Scientist: The target is ictacalcin, from teleost fish: MSNLQNGMSLLIAAFHKYSGKEGDSKTLTKGELTELLNNELGDIFGKASDKQALDKIFKGLDADKSGTVDFQEYVTFVACIMMLCNESLSK

The starting minibinder is: SEENRMVHYVLTALAKGLLRMARNNGDTENAAKLEAIIAELDANPDMTESELERIFMRLYAIGPSILRKL

Computed backbone of the complex, before any changes:
């Protein structure tokens, strides 16, 4: 299993770890997403983005105004954080 | 391979999420690029690792452009 495949599997596993806590196991609440980020990405989360940047990303993804995040939105959110972190590190 | 299908699945999710962000922000240029990428992914569910890497690199170039416009 390649490093890319391992990363994708862990990304999927992290979503399911947190999405089952408050209701629908196929979505995250904003609270569950915040918990996921703090617990799993804490150092990266603090270096790459402030709360305002993350709120803008979350609002951009939550167009249906449900207050929940499906897998598609989750993947996008995590990737956006990684992209911001990678740009910071490339200097 | 099963590994490439997993990557394809995740990249499709990423492309669709970025498209949603671009559309919500009126970013029609990036939306069009993402629609093309999604069409390529949908047309070719058995993409090679090389093809998937090129898809990732295109998404990597588009993502920051969308984020700066938020």
């Amino acid at each position: 299993m390649s490093n890319l495949q391992n990363g994708m599997s862990l990304l999927i596993a992290a979503f399911h770890k947190y999405s089952g806590k408050e209701g629908d196991s196929k979505t995250l609440t904003k609270g569950e997403l915040t918990e996921l980020l703090n617990n799993e990405l804490g150092d990266i989360f603090g270096k790459a983005s402030d709360k305002q940047a993350l709120d803008k990303i979350f609002k951009g993804l939550d167009a249906d105004k449900s207050g929940t995040v499906d897998f598609q939105e989750y993947v996008t959110f995590v990737a956006c954080i990684m992209m911001l972190c990678n740009e910071s590190l490339s200097k | 391979s099963e590994e490439n299908r997993m990557v394809h699945y995740v990249l499709t999710a990423l492309a669709k999420g970025l498209l949603r962000m671009a559309r919500n922000n009126g970013d029609t240029e990036n939306a069009a690029k993402l629609e093309a990428i999604i069409a390529e992914l949908d047309a070719n569910p058995d993409m090679t690792e090389s093809e998937l890497e090129r898809i990732f690199m295109r998404l990597y170039a588009i993502g920051p452009s969308i984020l700066r416009k938020l």

Every structure here is predicted, and each effect on binding comes from a calculation rather than an experiment.

What happens on swapping the binder's leucine 67 to aspartate and leucine 70 to lysine?

Colleague: Computed binding goes down. Leu67, on the binder's third helix, rests against the target's Ile57, Cys80 and Leu84, and Leu70, on its tail, also meets Ile57. The variant has no reliable pose, but charges probably suit this greasy patch poorly. The start remains the working design.

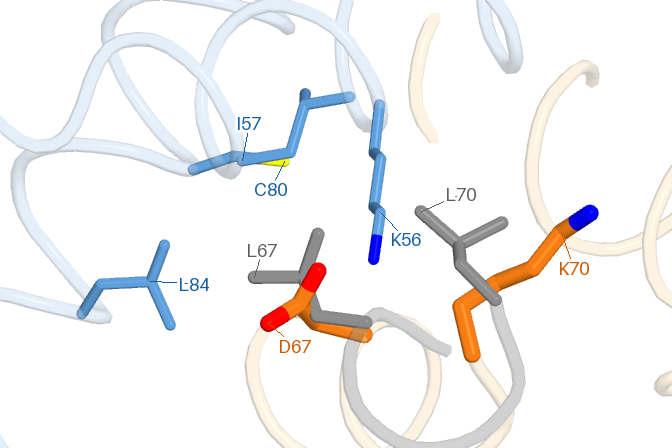
Leucine 67 to aspartate and leucine 70 to lysine, with old side chains gray, new ones orange, and target Lys56, Ile57, Cys80 and Leu84 blue. Throughout, dashed lines are the polar contacts of just the one model drawn; the discussion ignores those that don't recur across predictions.

Scientist: And leucine 70 to tyrosine alone?

Colleague: That also sends computed binding down, so leucine stays. The larger ring may fit less well beside target Ile57, though its placement is uncertain.

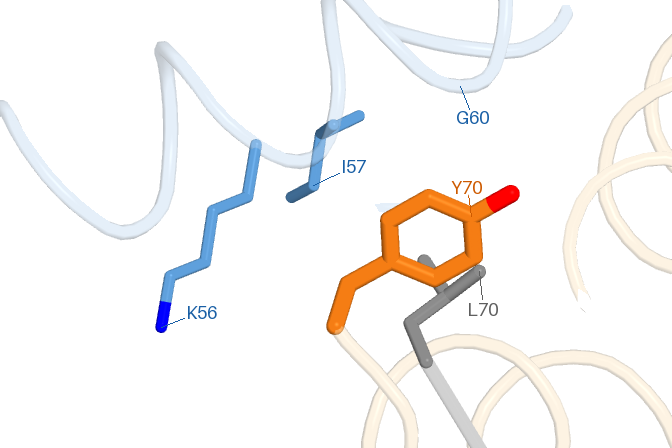
Leucine 70 to tyrosine, near target Lys56, Ile57 and Gly60.

Scientist: What about leucine 18 to phenylalanine with proline 64 to alanine?

Colleague: Computed binding goes up, and this becomes the working design. On the binder's first helix, Phe18 keeps leucine's contact with target Thr76 and also reaches Met83. On the third, Pro64 lay against target Met83 and Glu87, whereas Ala64 only grazes Met83. Binder Leu67 loses target Leu84. The ring may cover more nonpolar surface, and alanine may steady the helix, but their effects aren't separated.

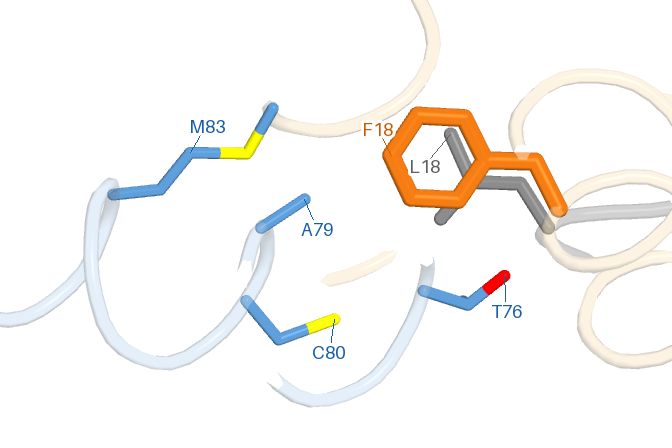
Leucine 18 to phenylalanine, near target Thr76, Ala79, Cys80 and Met83.

Scientist: How does glutamate 3 to proline fare?

Colleague: Computed binding goes up sharply. Glu3 touched target Gln5; Pro3 keeps that and adds Met1, although binder Leu11 loses target Met8. Proline is often comfortable in a helix's first turn, where no backbone NH is needed for helical hydrogen bonding. Here it may stiffen the tip while offering a nonpolar ring to the target. Pro3 is carried forward.

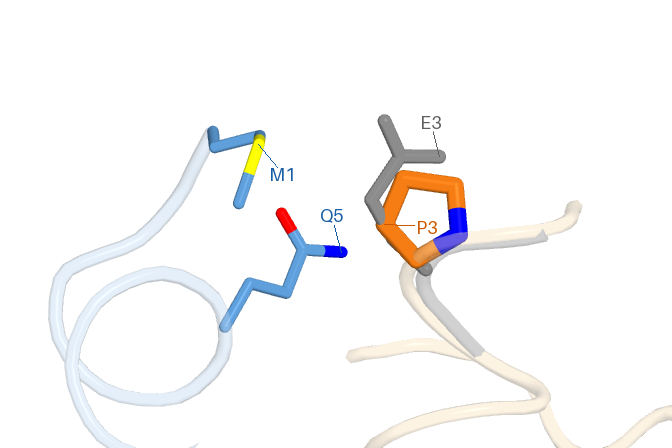
Glutamate 3 to proline, beside target Met1 and Gln5.

Scientist: Asparagine 4 to histidine, together with methionine 21 to tyrosine?

Colleague: Computed binding goes far down, and neither is kept. On the binder's first helix, Asn4 hydrogen-bonds to target Gln5, while Met21 nestles among target Ile57, Gly60, Leu61 and Cys80. The variant can't be placed reliably. A rigid ring may not fit where flexible methionine does, or the hydrogen bond may be lost.

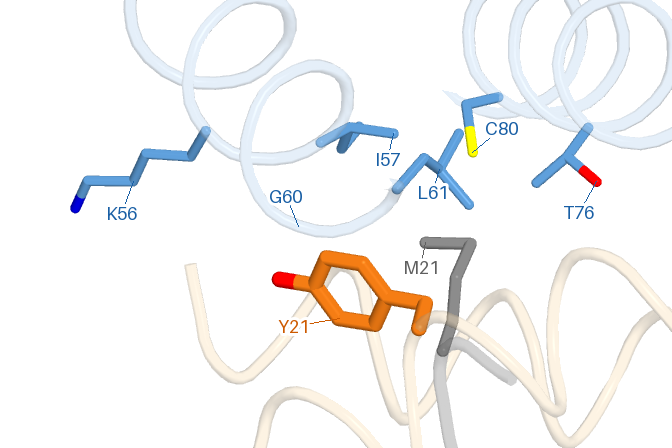
Methionine 21 to tyrosine, among target Ile57, Gly60, Leu61 and Cys80.

Scientist: What of leucine 14 to glutamate and glutamate 53 to leucine?

Colleague: This variant takes computed binding steeply down and is set aside. Binder Leu14, midway along the first helix, covers target Val75, Thr76 and Ala79, whereas Glu53, on the third, only brushes target Leu4. No dependable pose emerges, but burying a charge at 14 is a plausible cost.

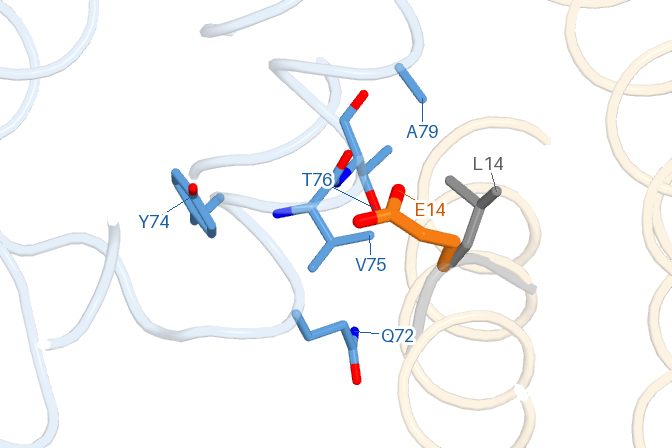
Leucine 14 to glutamate, overlaid on the earlier design's pose, near target Val75, Thr76 and Ala79.

Scientist: Suppose we swap phenylalanine 18 to leucine and glutamate 53 to methionine?

Colleague: Computed binding goes down. Leu18 holds target Thr76 but no longer reaches Met83. Binder Met53 settles against target Leu4, and binder Leu11 regains target Met8, apparently without compensating. That fits a useful role for the ring, though both comparisons at 18 involve a second swap. Phe18 and Glu53 stay.

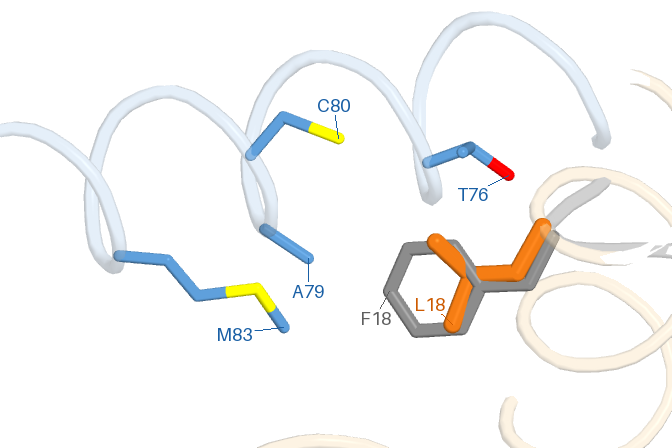
Phenylalanine 18 to leucine, near target Thr76, Ala79, Cys80 and Met83.

Scientist: What does arginine 20 to glutamate do?

Colleague: It brings computed binding down. Arg20, on the binder's first helix, lies against target Leu61, hydrogen-bonds to its backbone and forms a salt bridge with Glu73. Glu20 still touches Leu61 but loses both polar links and puts a negative charge near Glu73. The site appears to prefer a positive hydrogen-bond donor, and the working design keeps arginine.

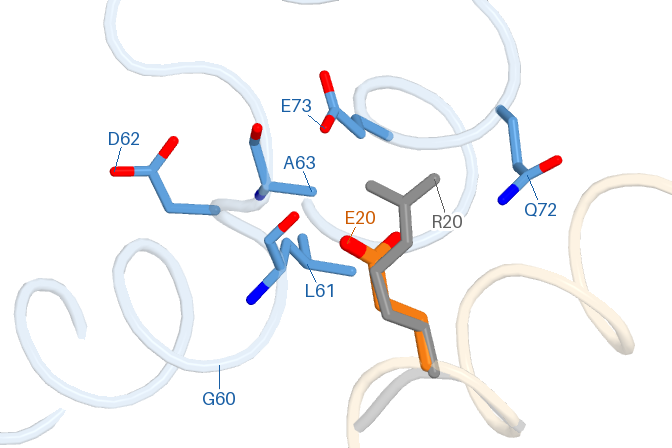
Arginine 20 to glutamate, near target Leu61, Asp62 and Glu73.

Scientist: And alanine 13 to histidine with glutamate 49 to threonine?

Colleague: Computed binding goes down, so both are dropped. On the first helix, His13 keeps alanine's contact with target Phe71 and adds Gln72, but binder Lys16 loses Gln72. On the third, Glu49's hydrogen bond to target Ser2 disappears, and the shorter Thr49 only skims target Gln5. Either loss could outweigh the gain.

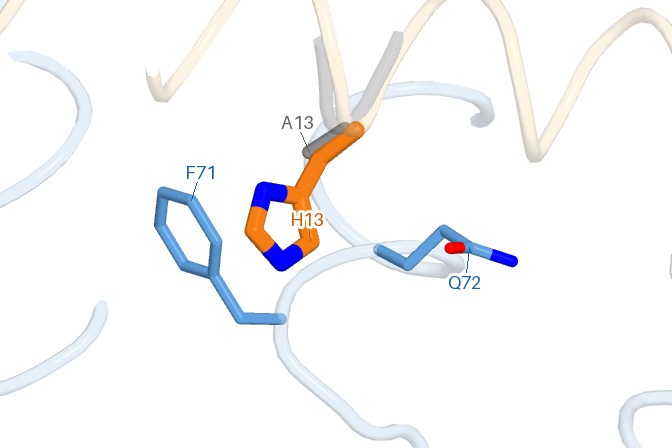
Alanine 13 to histidine, beside target Phe71 and Gln72.

Scientist: How about lysine 16 to phenylalanine?

Colleague: Down goes computed binding, and lysine stays. Both side chains lean from the first helix onto target Gln72, so the contacts don't explain the difference.

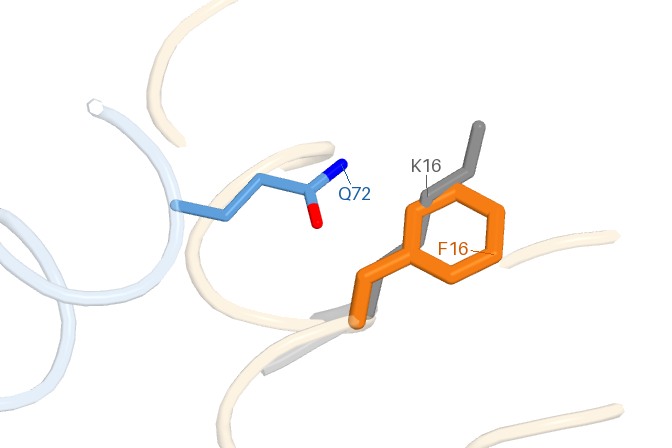
Lysine 16 to phenylalanine, beside target Gln72.

Scientist: Asparagine 24 to leucine, plus tyrosine 60 to glutamine?

Colleague: Computed binding goes down a long way. At the first helix's far end, Leu24 touches target Gly60 but cannot make asparagine's side-chain hydrogen bond to its backbone. On the third helix, Tyr60 lay against target Met83 and hydrogen-bonded to Asn86, while Gln60 scarcely reaches Met83. Both losses may matter, and the working design is unchanged.

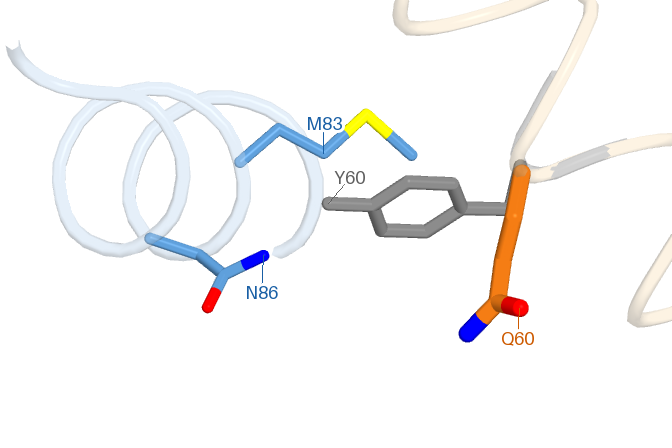
Tyrosine 60 to glutamine, near target Met83 and Asn86.

Scientist: What about tyrosine 60 to phenylalanine with leucine 67 to asparagine?

Colleague: Again computed binding goes far down. Phe60 touches target Met83 and Asn86 but lacks the hydroxyl for the hydrogen bond. Binder Leu67 spanned target Ile57, Cys80 and Met83; Asn67 retains only Cys80. Binder Leu11 regains target Met8. As with aspartate earlier, a polar residue at 67 may be costly, though neither variant isolates it. Neither swap is kept.

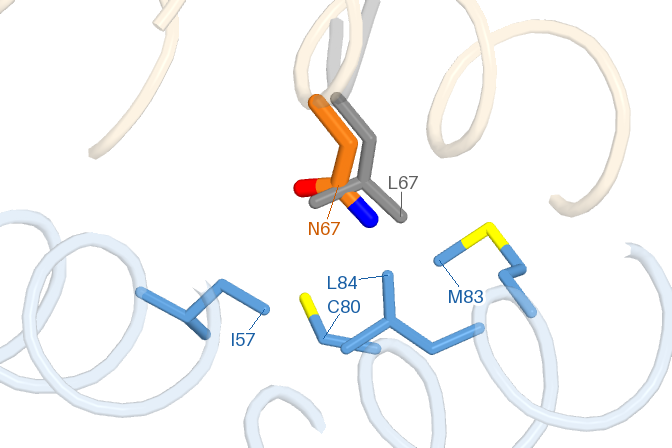
Leucine 67 to asparagine, near target Ile57, Cys80, Met83 and Leu84.

Scientist: And alanine 13 to glutamate with arginine 20 to lysine?

Colleague: Computed binding goes up, and both enter the working design. Glu13 still meets target Phe71 and now touches and hydrogen-bonds to Gln72. Lys20 preserves arginine's links to target Leu61 and Glu73 and adds contact with Asp62. Binder Asn24 gains a hydrogen bond to that same Asp62, while binder Val10 loses target Val75. The richer polar network may explain the gain, but neither swap can be credited alone.

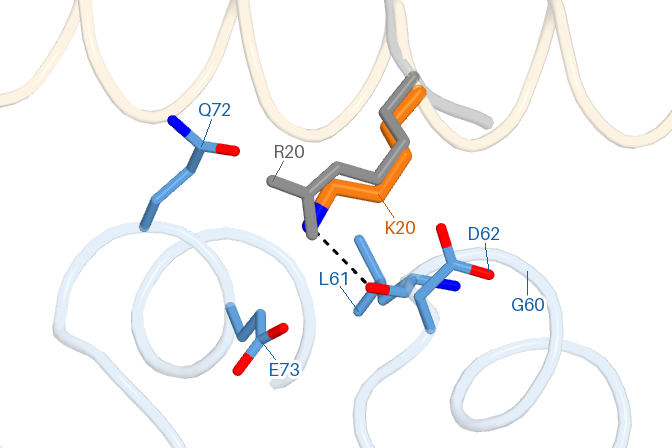
Arginine 20 to lysine, near target Leu61, Asp62 and Glu73.

Scientist: What follows from methionine 6 to histidine and leucine 14 to arginine?

Colleague: Computed binding goes down heavily, so both are discarded. On the first helix, Met6 lies across target Gln5, Met8, Ser9 and Ile12, and Leu14 covers target Val75, Thr76 and Ala79. The new arrangement is uncertain. Variants with either charge at 14 fare poorly, suggesting a nonpolar preference, though each carries another swap.

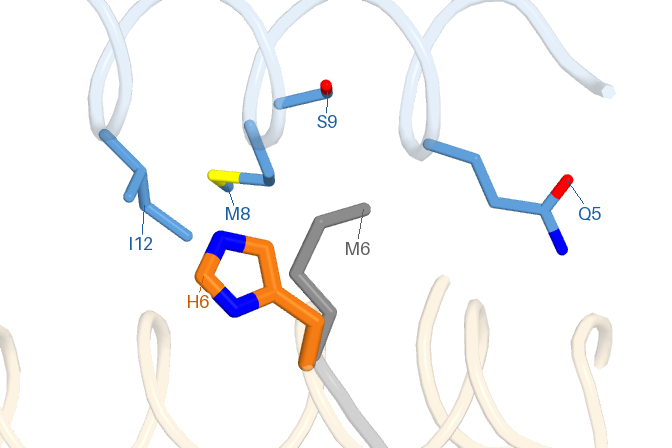
Methionine 6 to histidine, overlaid on the earlier design's pose, near target Gln5, Met8, Ser9 and Ile12.

Scientist: Valine 10 to leucine, with glycine 17 to asparagine?

Colleague: That pair drives computed binding far down and isn't kept. Binder Val10 fits against target Met8, Ile12 and Phe71. Two turns along, Gly17 lightly touches target Leu61, Gln72 and Thr76. Larger side chains might push the helix away, but without a trustworthy pose that remains a guess.

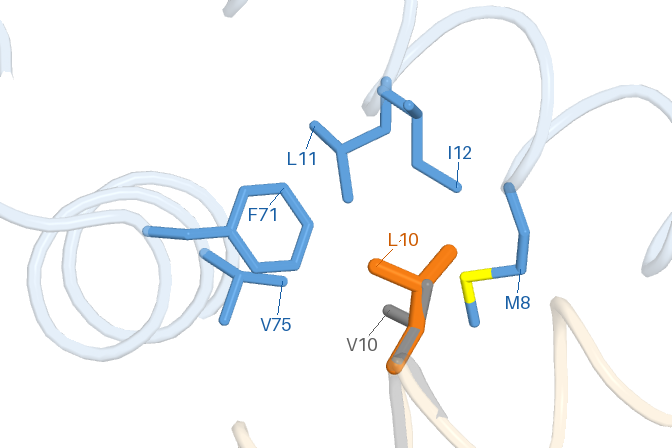
Valine 10 to leucine, overlaid on the earlier design's pose, near target Met8, Ile12, Phe71 and Val75.

Scientist: How do proline 3 to glutamate and alanine 39 to aspartate fare?

Colleague: Computed binding goes down, and the working design stands. Glu3 touches target Met1 and Gln5, as proline does, and position 39, on the binder's second helix, has no lasting target contact either way. The contacts offer no explanation, but the earlier single swap at 3 points toward the loss of proline.

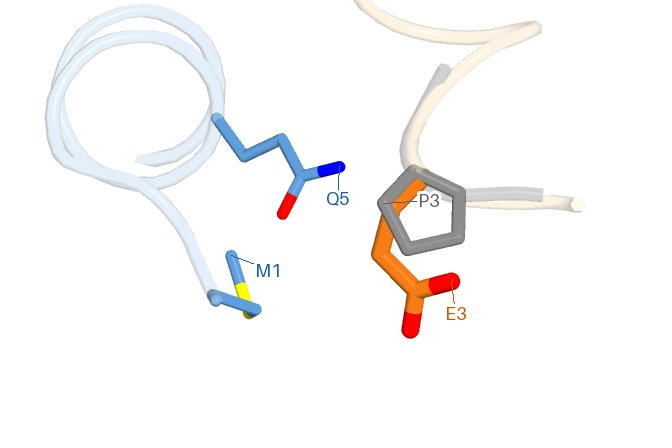
Proline 3 to glutamate, beside target Met1 and Gln5.

Scientist: What about valine 7 to isoleucine and glycine 63 to tryptophan?

Colleague: Computed binding goes down sharply, so neither is adopted. Val7, on the first helix, sits against target Leu4, Gln5 and Met8; Gly63, on the third, just grazes target Met83. The variant's position is unresolved, and added bulk at either site could crowd the interface.

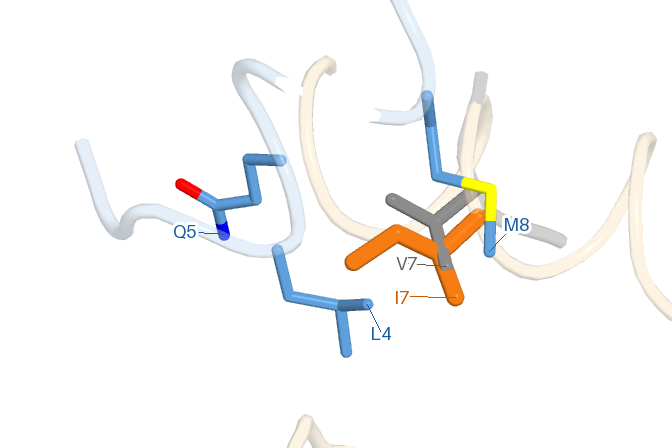
Valine 7 to isoleucine, near target Leu4, Gln5 and Met8.

Scientist: Which design comes out best overall?

Colleague: The one carrying glutamate 3 to proline, alanine 13 to glutamate, leucine 18 to phenylalanine, arginine 20 to lysine and proline 64 to alanine. Its computed binding is far above the start's, and its interface is confidently predicted. Its sequence is: SEPNRMVHYVLTELAKGFLKMARNNGDTENAAKLEAIIAELDANPDMTESELERIFMRLYAIGASILRKL

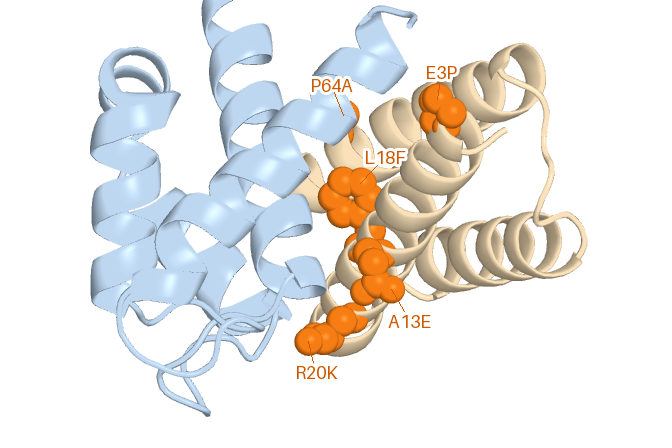
The whole final complex, with the target pale blue, the binder pale orange and side chains that differ from the start as orange spheres.

Scientist: So what does this target want from a binder?

Colleague: The predictions favor a closely fitting nonpolar face on the binder's first helix, made of Met6, Val7, Val10, Leu14, Phe18 and Met21, supported by Phe56, Tyr60 and Leu67 on the third helix and leucine at 70. Proline at 3 has the clearest individual benefit.

Around that face, they favor a positive side chain at 20 near target Glu73, and lysine over phenylalanine at 16. The best design also offers hydrogen bonds from Asn4, Glu13, Asn24, Glu49 and Tyr60, though their separate worth is untested.

They disfavor a negative charge at 20 and tyrosine at 70. Less certainly, because the swaps come in pairs, they argue against charged or polar residues at 6, 14 and 67, extra bulk at 7, 10, 17, 21 and 63, and giving up those hydrogen bonds.